# Editing a nanobody against a nucleotidyl transferase domain

The target is a polymerase nucleotidyl transferase domain-containing protein from bacterium BMS3Abin04, possibly one domain of a longer chain. Its site combines a loop and helix spanning Phe91 to Lys101, strands bearing Asp45, Glu77 and Ile79, and neighbors such as Phe30 and Arg58.

Target sequence: MVTRETRLIIKKYILELEKNGLEISKVFLFGSHAYGTPSKDSDIDLLIISPQFDSKDREKYSAILWMATETVDYLIEPIGVGENFFNSNEFSPLLDLVKAKGLEIAA

Starting nanobody (VHH): QVQLQESGGGLVQAGGSLRLSCAASGSIFSTFMVGWYRQAPGKQRELVAVIRKSNTYYADSVKGRFTISRDNAKNTVYLQMDSLRPEDTAVYYCNAFDVVLGGANYWGQGTQVTVSS

Co-folded model of the target and the binder:
Amino acid sequence: MVTRETRLIIKKYILELEKNGLEISKVFLFGSHAYGTPSKDSDIDLLIISPQFDSKDREKYSAILWMATETVDYLIEPIGVGENFFNSNEFSPLLDLVKAKGLEIAA
Amino acid sequence: QVQLQESGGGLVQAGGSLRLSCAASGSIFSTFMVGWYRQAPGKQRELVAVIRKSNTYYADSVKGRFTISRDNAKNTVYLQMDSLRPEDTAVYYCNAFDVVLGGANYWGQGTQVTVSS
Repeated sequence: MVTRETRLIIKKYILELEKNGLEISKVFLFGSHAYGTPSKDSDIDLLIISPQFDSKDREKYSAILWMATETVDYLIEPIGVGENFFNSNEFSPLLDLVKAKGLEIAA
Repeated sequence: QVQLQESGGGLVQAGGSLRLSCAASGSIFSTFMVGWYRQAPGKQRELVAVIRKSNTYYADSVKGRFTISRDNAKNTVYLQMDSLRPEDTAVYYCNAFDVVLGGANYWGQGTQVTVSS
């Protein structure tokens, strides 16, 4: 069960990303906060889906992901993935784990 | 470019153990999410275990019997498989996903595990 505090942190992070120009399609929480027993020091593992990660400028948008953790909460561990890869039929440990155990975060 | 090499497969009696290795060349594993998959004859490839940093995940069918681990100095990920059952018989594949670049996906060639009753 995701705590209220963790949900508020994630929502602040999403707002910070959008404020900095990231176009967010979907956000998933995975890792111990989604399906484990998190401690105070557990990373908040987030998968961020954005069409901007399909573009030539993906490094710019990846930098936004990490800069926003400094503003919101350093425990956030973001991974950015494009819509094309997310919607592909490729097997991936990230996508398969998120599909099996991840929690989609409502905007 | 990353190249992955699985090893450690073979024939083992039910109740036995095997340790699979996935060694990487060309880049370091420390920034990758690494998973073991398996594919039994006539079945789809399925995720077995995942490791990223110190975080691990296991499919329900193997939880408590299999242990994934990583040795960053050797650039190698292991799958310790204990209490093996005939239904664990499959080709086991290693996959590495580059979480920093967000889309680079690498596969090994697979290693056969056969568990006899």

All structures and binding effects here are computed predictions, and none is an experimental result. Numbering is sequential along each chain rather than by an antibody scheme. Each round edits the current lead, the best design so far, and is compared with it. Residues belong to the nanobody unless identified as the target's.

## Round 1: p.Arg52Tyr

The CDR2 edit p.Arg52Tyr is predicted to improve binding and gives a new lead. Arginine forms salt bridges with target Asp45 and Glu77, whereas tyrosine rests against target Ile79. Covering this hydrophobic side chain may be worth more than ion pairs that compete with water.

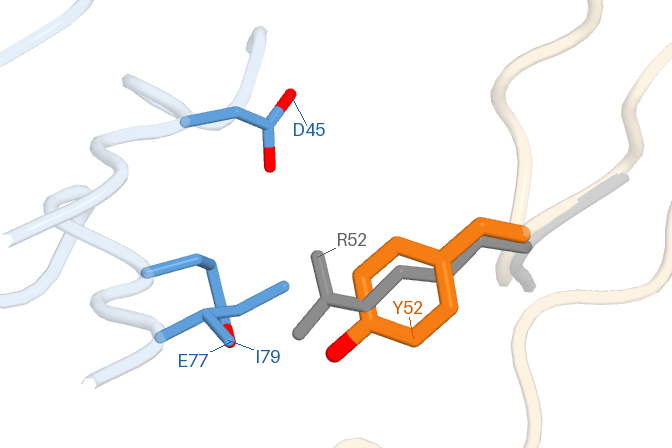
p.Arg52Tyr with target Asp45, Glu77 and Ile79 (old side chain gray, new orange, target blue). The close-ups each come from a single predicted structure, whose polar contacts are dashed; a bond that most other predictions lack is treated as absent in the text.

## Round 2: p.Asn95Tyr

With p.Asn95Tyr in CDR3, the design ranks far lower and is discarded. Asn95 lies against target Pro93, but the variant cannot be placed reliably on the target. An aromatic ring probably needs more room than this position offers.

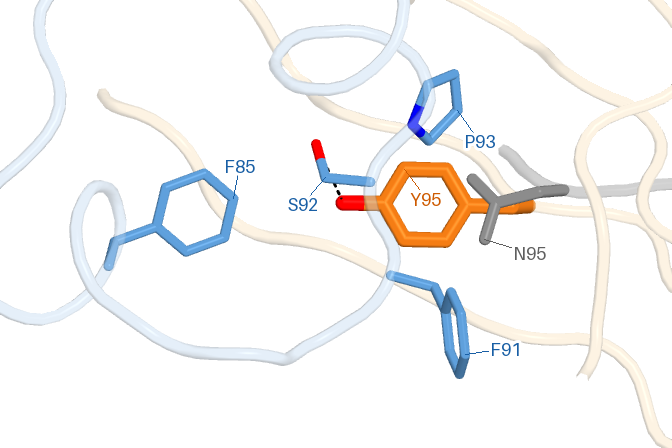
p.Asn95Tyr with target Phe85, Phe91, Ser92 and Pro93.

## Round 3: p.Met33Val, p.Val99Glu, p.Leu101Gln

Combining p.Met33Val in CDR1 with p.Val99Glu and p.Leu101Gln in CDR3 weakens predicted binding, so the lead stands. Val33 keeps target Pro93 and Leu94 but no longer reaches Phe30. Glu99 brings a charge against hydrophobic target Ile79, and position 101 loses its backbone hydrogen bond to target Arg58. Any of these could contribute.

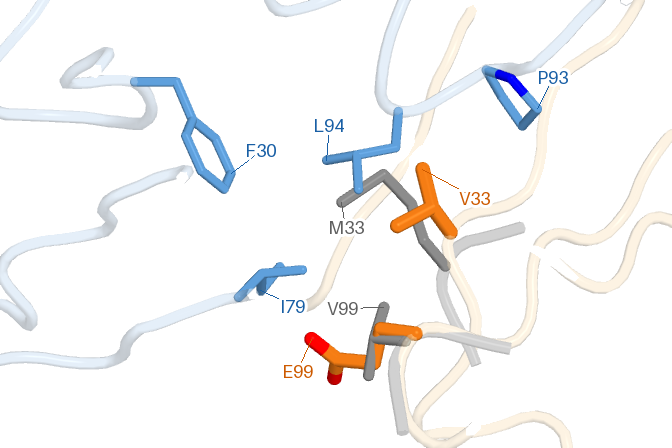
p.Met33Val and p.Val99Glu with target Phe30, Ile79, Pro93 and Leu94.

## Round 4: p.Gly102Pro

Predicted affinity is essentially unchanged by p.Gly102Pro in CDR3, which is not kept. Glycine only skims the surface, while proline settles against target Val81. The backbone hydrogen bond from Leu101 to target Arg58 disappears, perhaps canceling that gain.

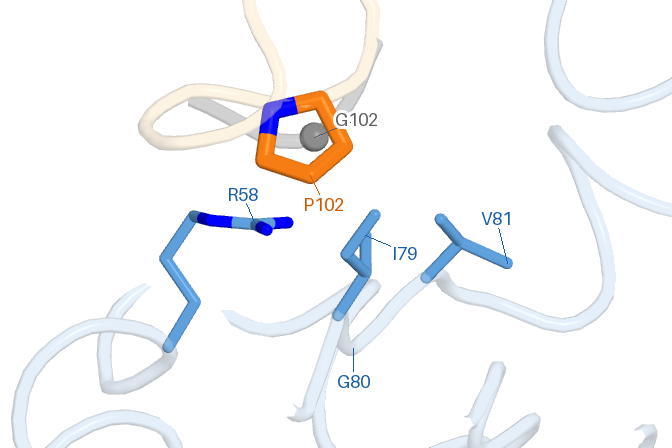
p.Gly102Pro with target Arg58, Ile79, Gly80 and Val81.

## Round 5: p.Tyr52Leu, p.Gly102Asp

Together, p.Tyr52Leu and p.Gly102Asp are predicted to impair binding severely, and both are dropped. Neither new residue holds a lasting contact, so position 52 gives up target Ile79, and Leu101 also loses its bond to target Arg58. Leucine may be too short to replace the ring, although the aspartate could be equally responsible.

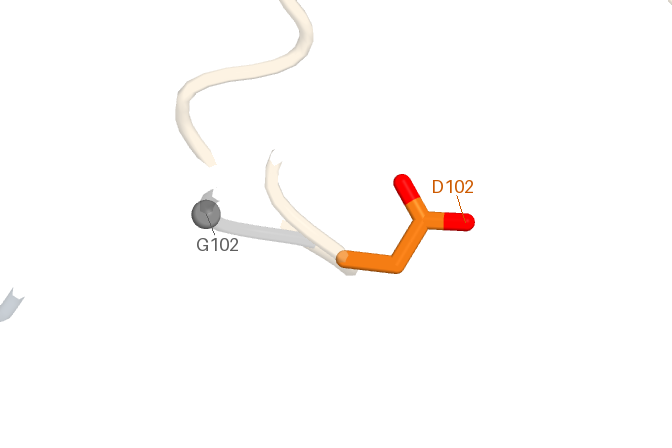
p.Gly102Asp, with the old binder overlaid on the new pose and no target residue near enough to draw.

## Round 6: p.Asn55His, p.Val99Pro, p.Leu101Asp

The set p.Asn55His, p.Val99Pro and p.Leu101Asp ranks about level with the current lead, which stays. In CDR2, His55 turns a faint contact with target Asp45 into a hydrogen bond. Pro99 still covers target Ile79, but Asp101 loses the backbone bond to target Arg58, despite their opposite charges. Gains and losses may balance.

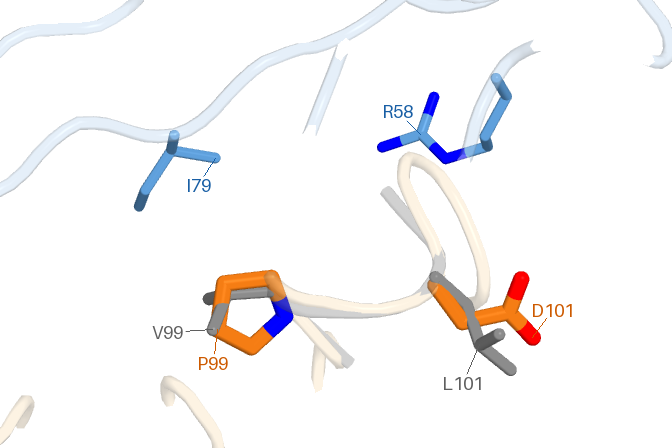
p.Val99Pro and p.Leu101Asp with target Arg58 and Ile79.

## Round 7: p.Lys53Arg

In CDR2, p.Lys53Arg makes little difference to predicted binding and is not adopted. Arginine retains lysine's salt bridge to target Glu77 and adds one to Asp43. Either positive side chain appears to suit this acidic patch.

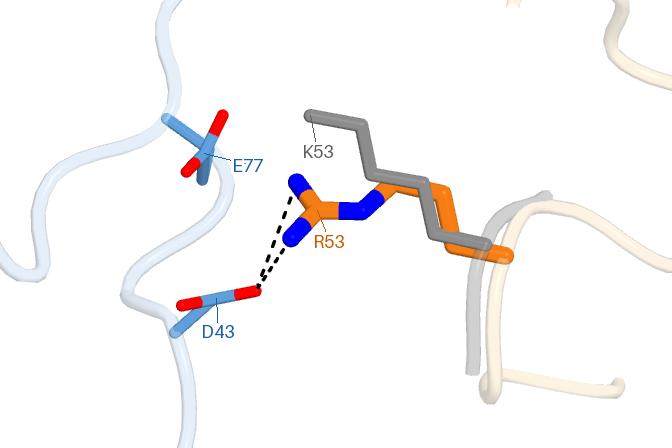
p.Lys53Arg with target Asp43 and Glu77.

## Round 8: p.Gly35Val, p.Val50Glu, p.Asn95Leu, p.Phe97Tyr

A design carrying p.Gly35Val, p.Val50Glu, p.Asn95Leu and p.Phe97Tyr ranks far lower and is abandoned. The original residues, drawn from all three CDRs, surround target Pro93, and Phe97 also meets target Phe85 and Leu94. The variant has no trustworthy modelled arrangement. Added bulk or charge plausibly disrupts this nonpolar cluster, but no edit can be singled out.

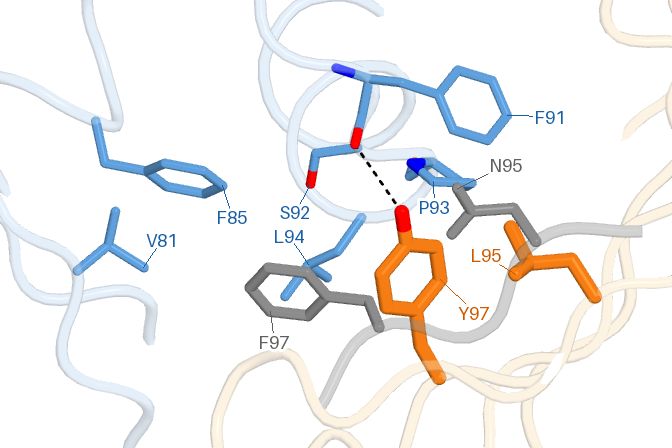
p.Phe97Tyr and p.Asn95Leu with target Val81, Phe85 and Phe91 to Leu94.

## Round 9: p.Gly35Lys, p.Tyr52Leu

Pairing p.Gly35Lys with p.Tyr52Leu also ranks far lower, leaving the lead intact. Again the binder's placement is uncertain. Lysine introduces a long, charged chain where CDR1's glycine just grazes target Pro93, while leucine removes the ring that covers target Ile79. Either could explain the fall.

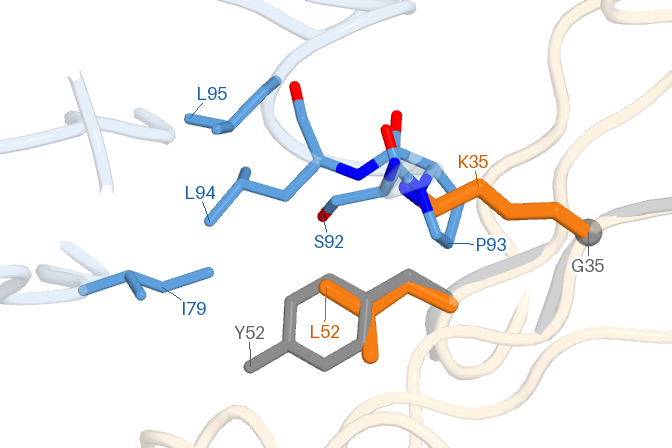
p.Tyr52Leu and p.Gly35Lys overlaid on the earlier pose, with target Ile79 and Ser92 to Leu95.

## Round 10: p.Val100Leu

The CDR3 edit p.Val100Leu is neutral for predicted affinity and is not retained. Valine brushes target Arg58, and leucine adds only a glancing touch on Ser62. The extra carbon apparently finds little to bury itself against.

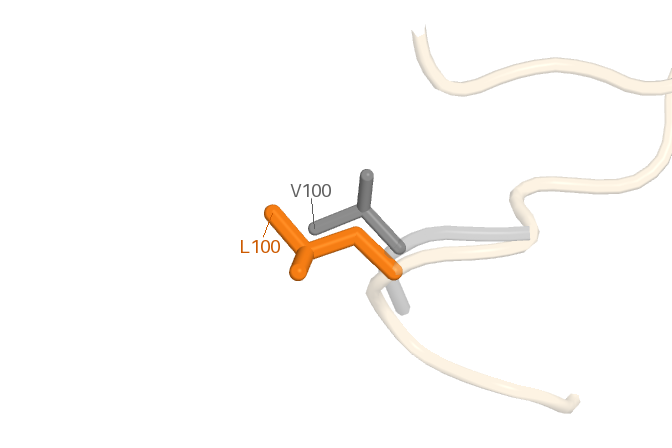
p.Val100Leu, with no target residue near enough to draw.

## Round 11: p.Asn55Gly, p.Val99Thr

Predicted binding is stronger with p.Asn55Gly and p.Val99Thr, and both enter the lead. Gly55 gives up a marginal contact with target Asp45. Thr99, shaped like valine but carrying a hydroxyl, stays against target Ile79. These contacts do not explain the gain.

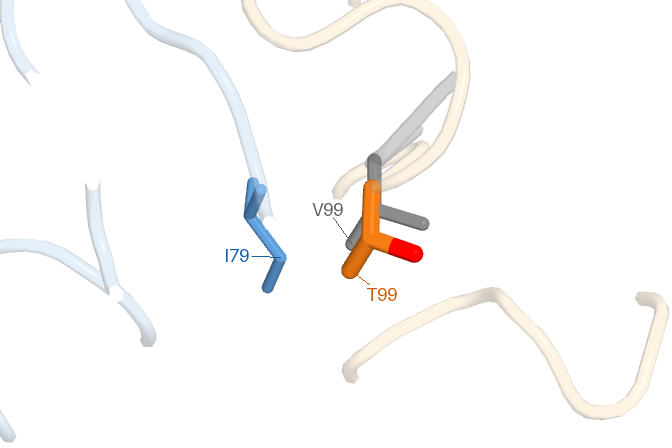
p.Val99Thr with target Ile79.

## Round 12: p.Gly55Ile

Introducing p.Gly55Ile leaves the ranking about the same, so glycine stays. Isoleucine reaches target Phe30 and Gly31, where glycine has no lasting contact. Met33 also gains target Leu97, and Tyr57 gains target Ala100. A broader interface does not guarantee stronger predicted binding.

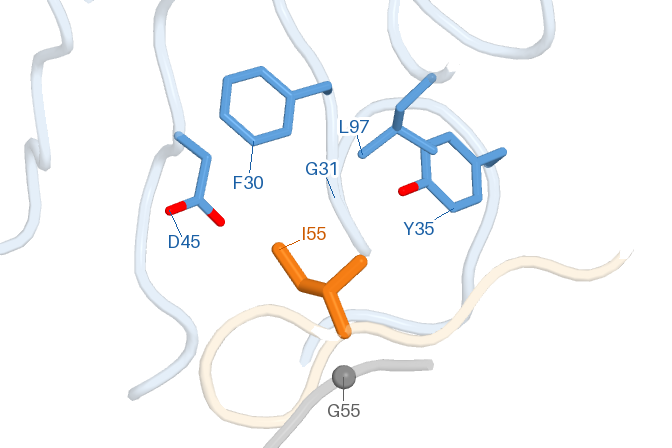
p.Gly55Ile with target Phe30, Gly31, Tyr35, Asp45 and Leu97.

## Round 13: p.Lys53Arg, p.Phe97Arg, p.Leu101Arg, p.Asn105Asp

Predicted affinity is much lower with p.Lys53Arg, p.Phe97Arg, p.Leu101Arg and p.Asn105Asp, and none is kept. Arg97 loses target Pro93 and places a charge beside hydrophobic target Phe85 and Leu94, making it a likely but unproven cause. In CDR3, Asp105 hydrogen-bonds to target Ser92 instead of the Phe91 backbone. Position 53 trades salt bridges with target Asp43 and Asp45 for one with Glu77, while Arg101 preserves the backbone bond to target Arg58.

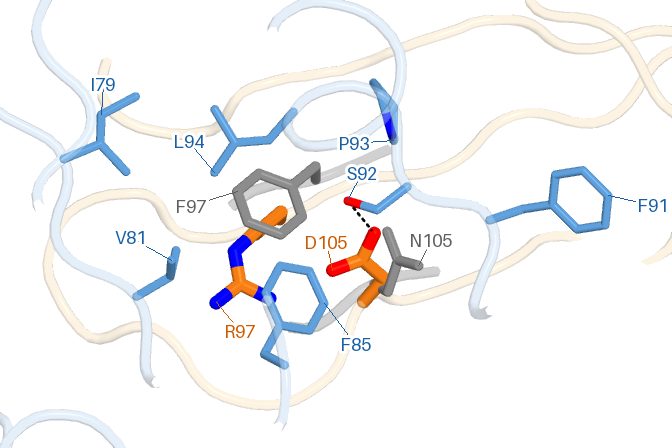
p.Phe97Arg and p.Asn105Asp with target Ile79, Val81, Phe85 and Phe91 to Leu94.

## Round 14: p.Leu101Thr

By itself, p.Leu101Thr hardly shifts predicted binding, and the lead is unchanged. Both residues bond to target Arg58 through their backbone, which probably explains why the side chains are interchangeable.

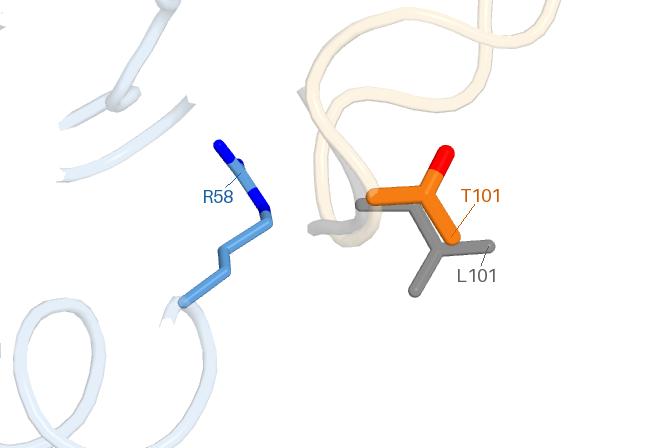
p.Leu101Thr with target Arg58.

## Round 15: p.Met33Val, p.Gly55Ile, p.Gly103Ser

The combination of p.Met33Val, p.Gly55Ile and p.Gly103Ser ranks higher and becomes the current lead. Val33 keeps target Pro93 and Leu94 but releases Phe30, which Ile55 now covers along with target Gly31 and Leu97. In CDR3, Ser103 only brushes target Phe85, as glycine does. Val50 gains target Leu97 and Tyr57 gains target Ala100, while framework Tyr37 loses packing against target Pro93 and Asp96. Since Ile55 alone is neutral, it may work with the smaller Val33, though serine's contribution is unresolved.

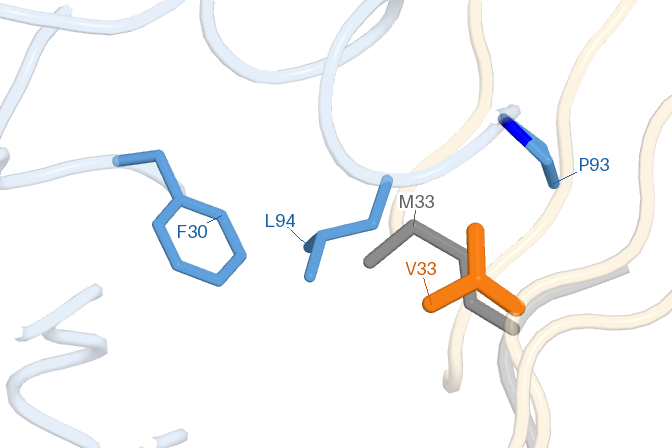
p.Met33Val with target Phe30, Pro93 and Leu94.

## Round 16: p.Ile28Thr, p.Tyr57Leu, p.Leu101Thr, p.Asn105Gln

Adding p.Ile28Thr, p.Tyr57Leu, p.Leu101Thr and p.Asn105Gln is predicted to improve binding, and all four carry forward. In CDR2, Leu57 extends tyrosine's contacts with target Ala100 and Lys101 to Asp96 and Leu97, suggesting a closer fit along the helix. Gln105 keeps the bond to the target Phe91 backbone but leaves Ser92, and Thr101 keeps its bond to target Arg58. Tyr37 regains target Pro93, while CDR1 position 28 stays off the interface. The credit cannot be divided among the edits.

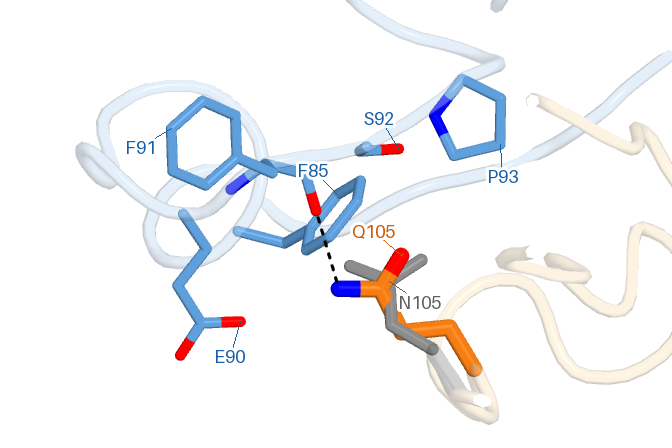
p.Asn105Gln with target Phe85 and Glu90 to Pro93.

## Round 17: p.Val33Thr, p.Val50Ala, p.Gly102Phe

With p.Val33Thr, p.Val50Ala and p.Gly102Phe, predicted binding is much weaker, so the lead holds. Phe102 spreads over target Arg58, Ile79, Gly80, Val81 and Leu94, while Phe97 loses target Val81, perhaps crowded by the new ring. Thr33 and Ala50 keep their partners around target Pro93 but offer less hydrophobic surface, which may also be costly.

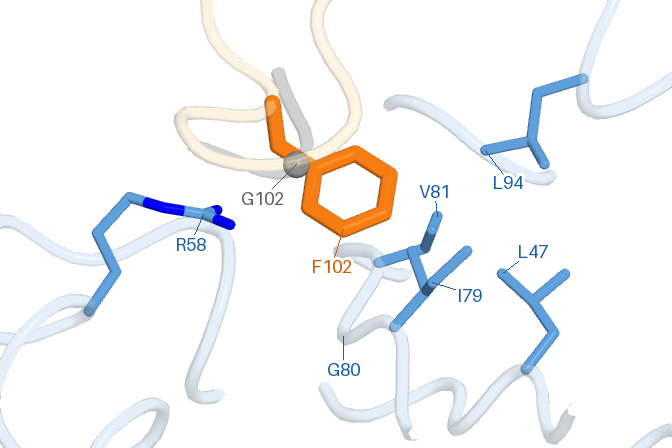
p.Gly102Phe with target Leu47, Arg58, Ile79, Gly80, Val81 and Leu94.

## Round 18: p.Val50Gly, p.Tyr52Asn, p.Leu57Arg

The CDR2 edits p.Val50Gly, p.Tyr52Asn and p.Leu57Arg rank far lower together and are rejected. No dependable complex emerges. They remove side chains that cover target Pro93, Leu97, Phe30 and Ile79, and put a positive charge near target Lys101. Lost hydrophobic packing is a reasonable explanation.

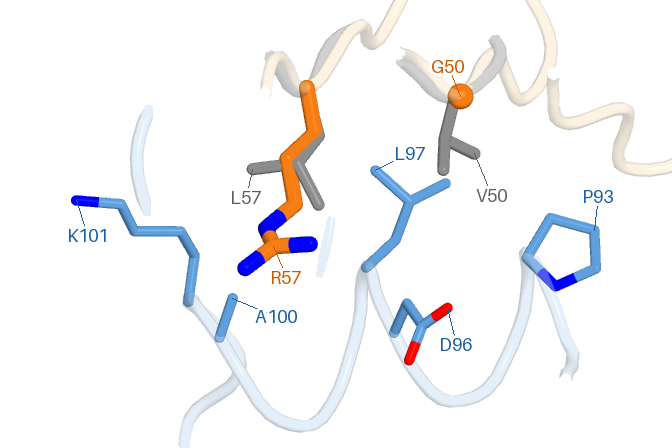
p.Leu57Arg and p.Val50Gly with target Pro93, Asp96, Leu97, Ala100 and Lys101.

## The final design

The best design is the lead from round 16, which ranks far higher than the start and has a confidently predicted interface. It carries p.Ile28Thr, p.Met33Val, p.Arg52Tyr, p.Asn55Ile, p.Tyr57Leu, p.Val99Thr, p.Leu101Thr, p.Gly103Ser and p.Asn105Gln.

Final sequence: QVQLQESGGGLVQAGGSLRLSCAASGSTFSTFVVGWYRQAPGKQRELVAVIYKSITLYADSVKGRFTISRDNAKNTVYLQMDSLRPEDTAVYYCNAFDTVTGSAQYWGQGTQVTVSS

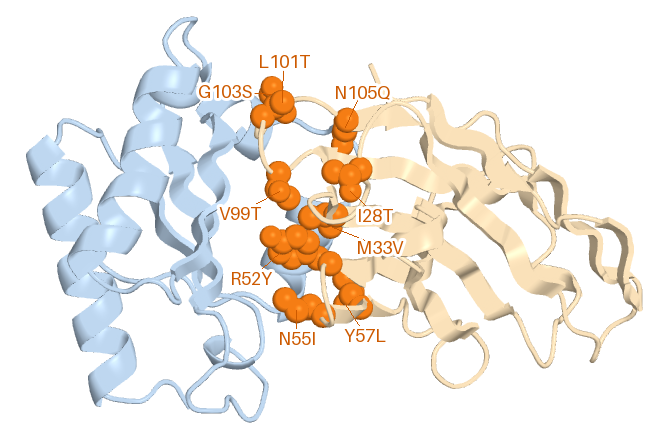
The final complex, with the target pale blue, the binder pale orange and side chains that differ from the start as orange spheres.

## What this target wants

The predictions favor a close, largely nonpolar fit around target Pro93, Leu94 and Leu97, supplied by Val33, Val50, Phe97 and a compact Asn95. Framework Tyr37, Arg45 and Trp107 meet target Phe91, and Tyr37 also hydrogen-bonds to target Ser92 and Asp96, although these framework positions are never varied.

Around that core, the models favor an aromatic residue at 52 over target Ile79, the only gain isolated by a single edit. Aliphatic Ile55 and Leu57 and a small Thr99 succeed in combinations. Position 53 suits a positive charge facing target Asp43, Asp45 and Glu77. Position 101 accepts leucine or threonine for its backbone bond to target Arg58, and an amide at 105 reaches the target Phe91 backbone.

The predictions argue against a large ring at 95. Less directly, since the edits come in groups, they disfavor enlarging Gly35, placing charge at 50 or 97, removing the ring at 52, and putting phenylalanine or aspartate at 102.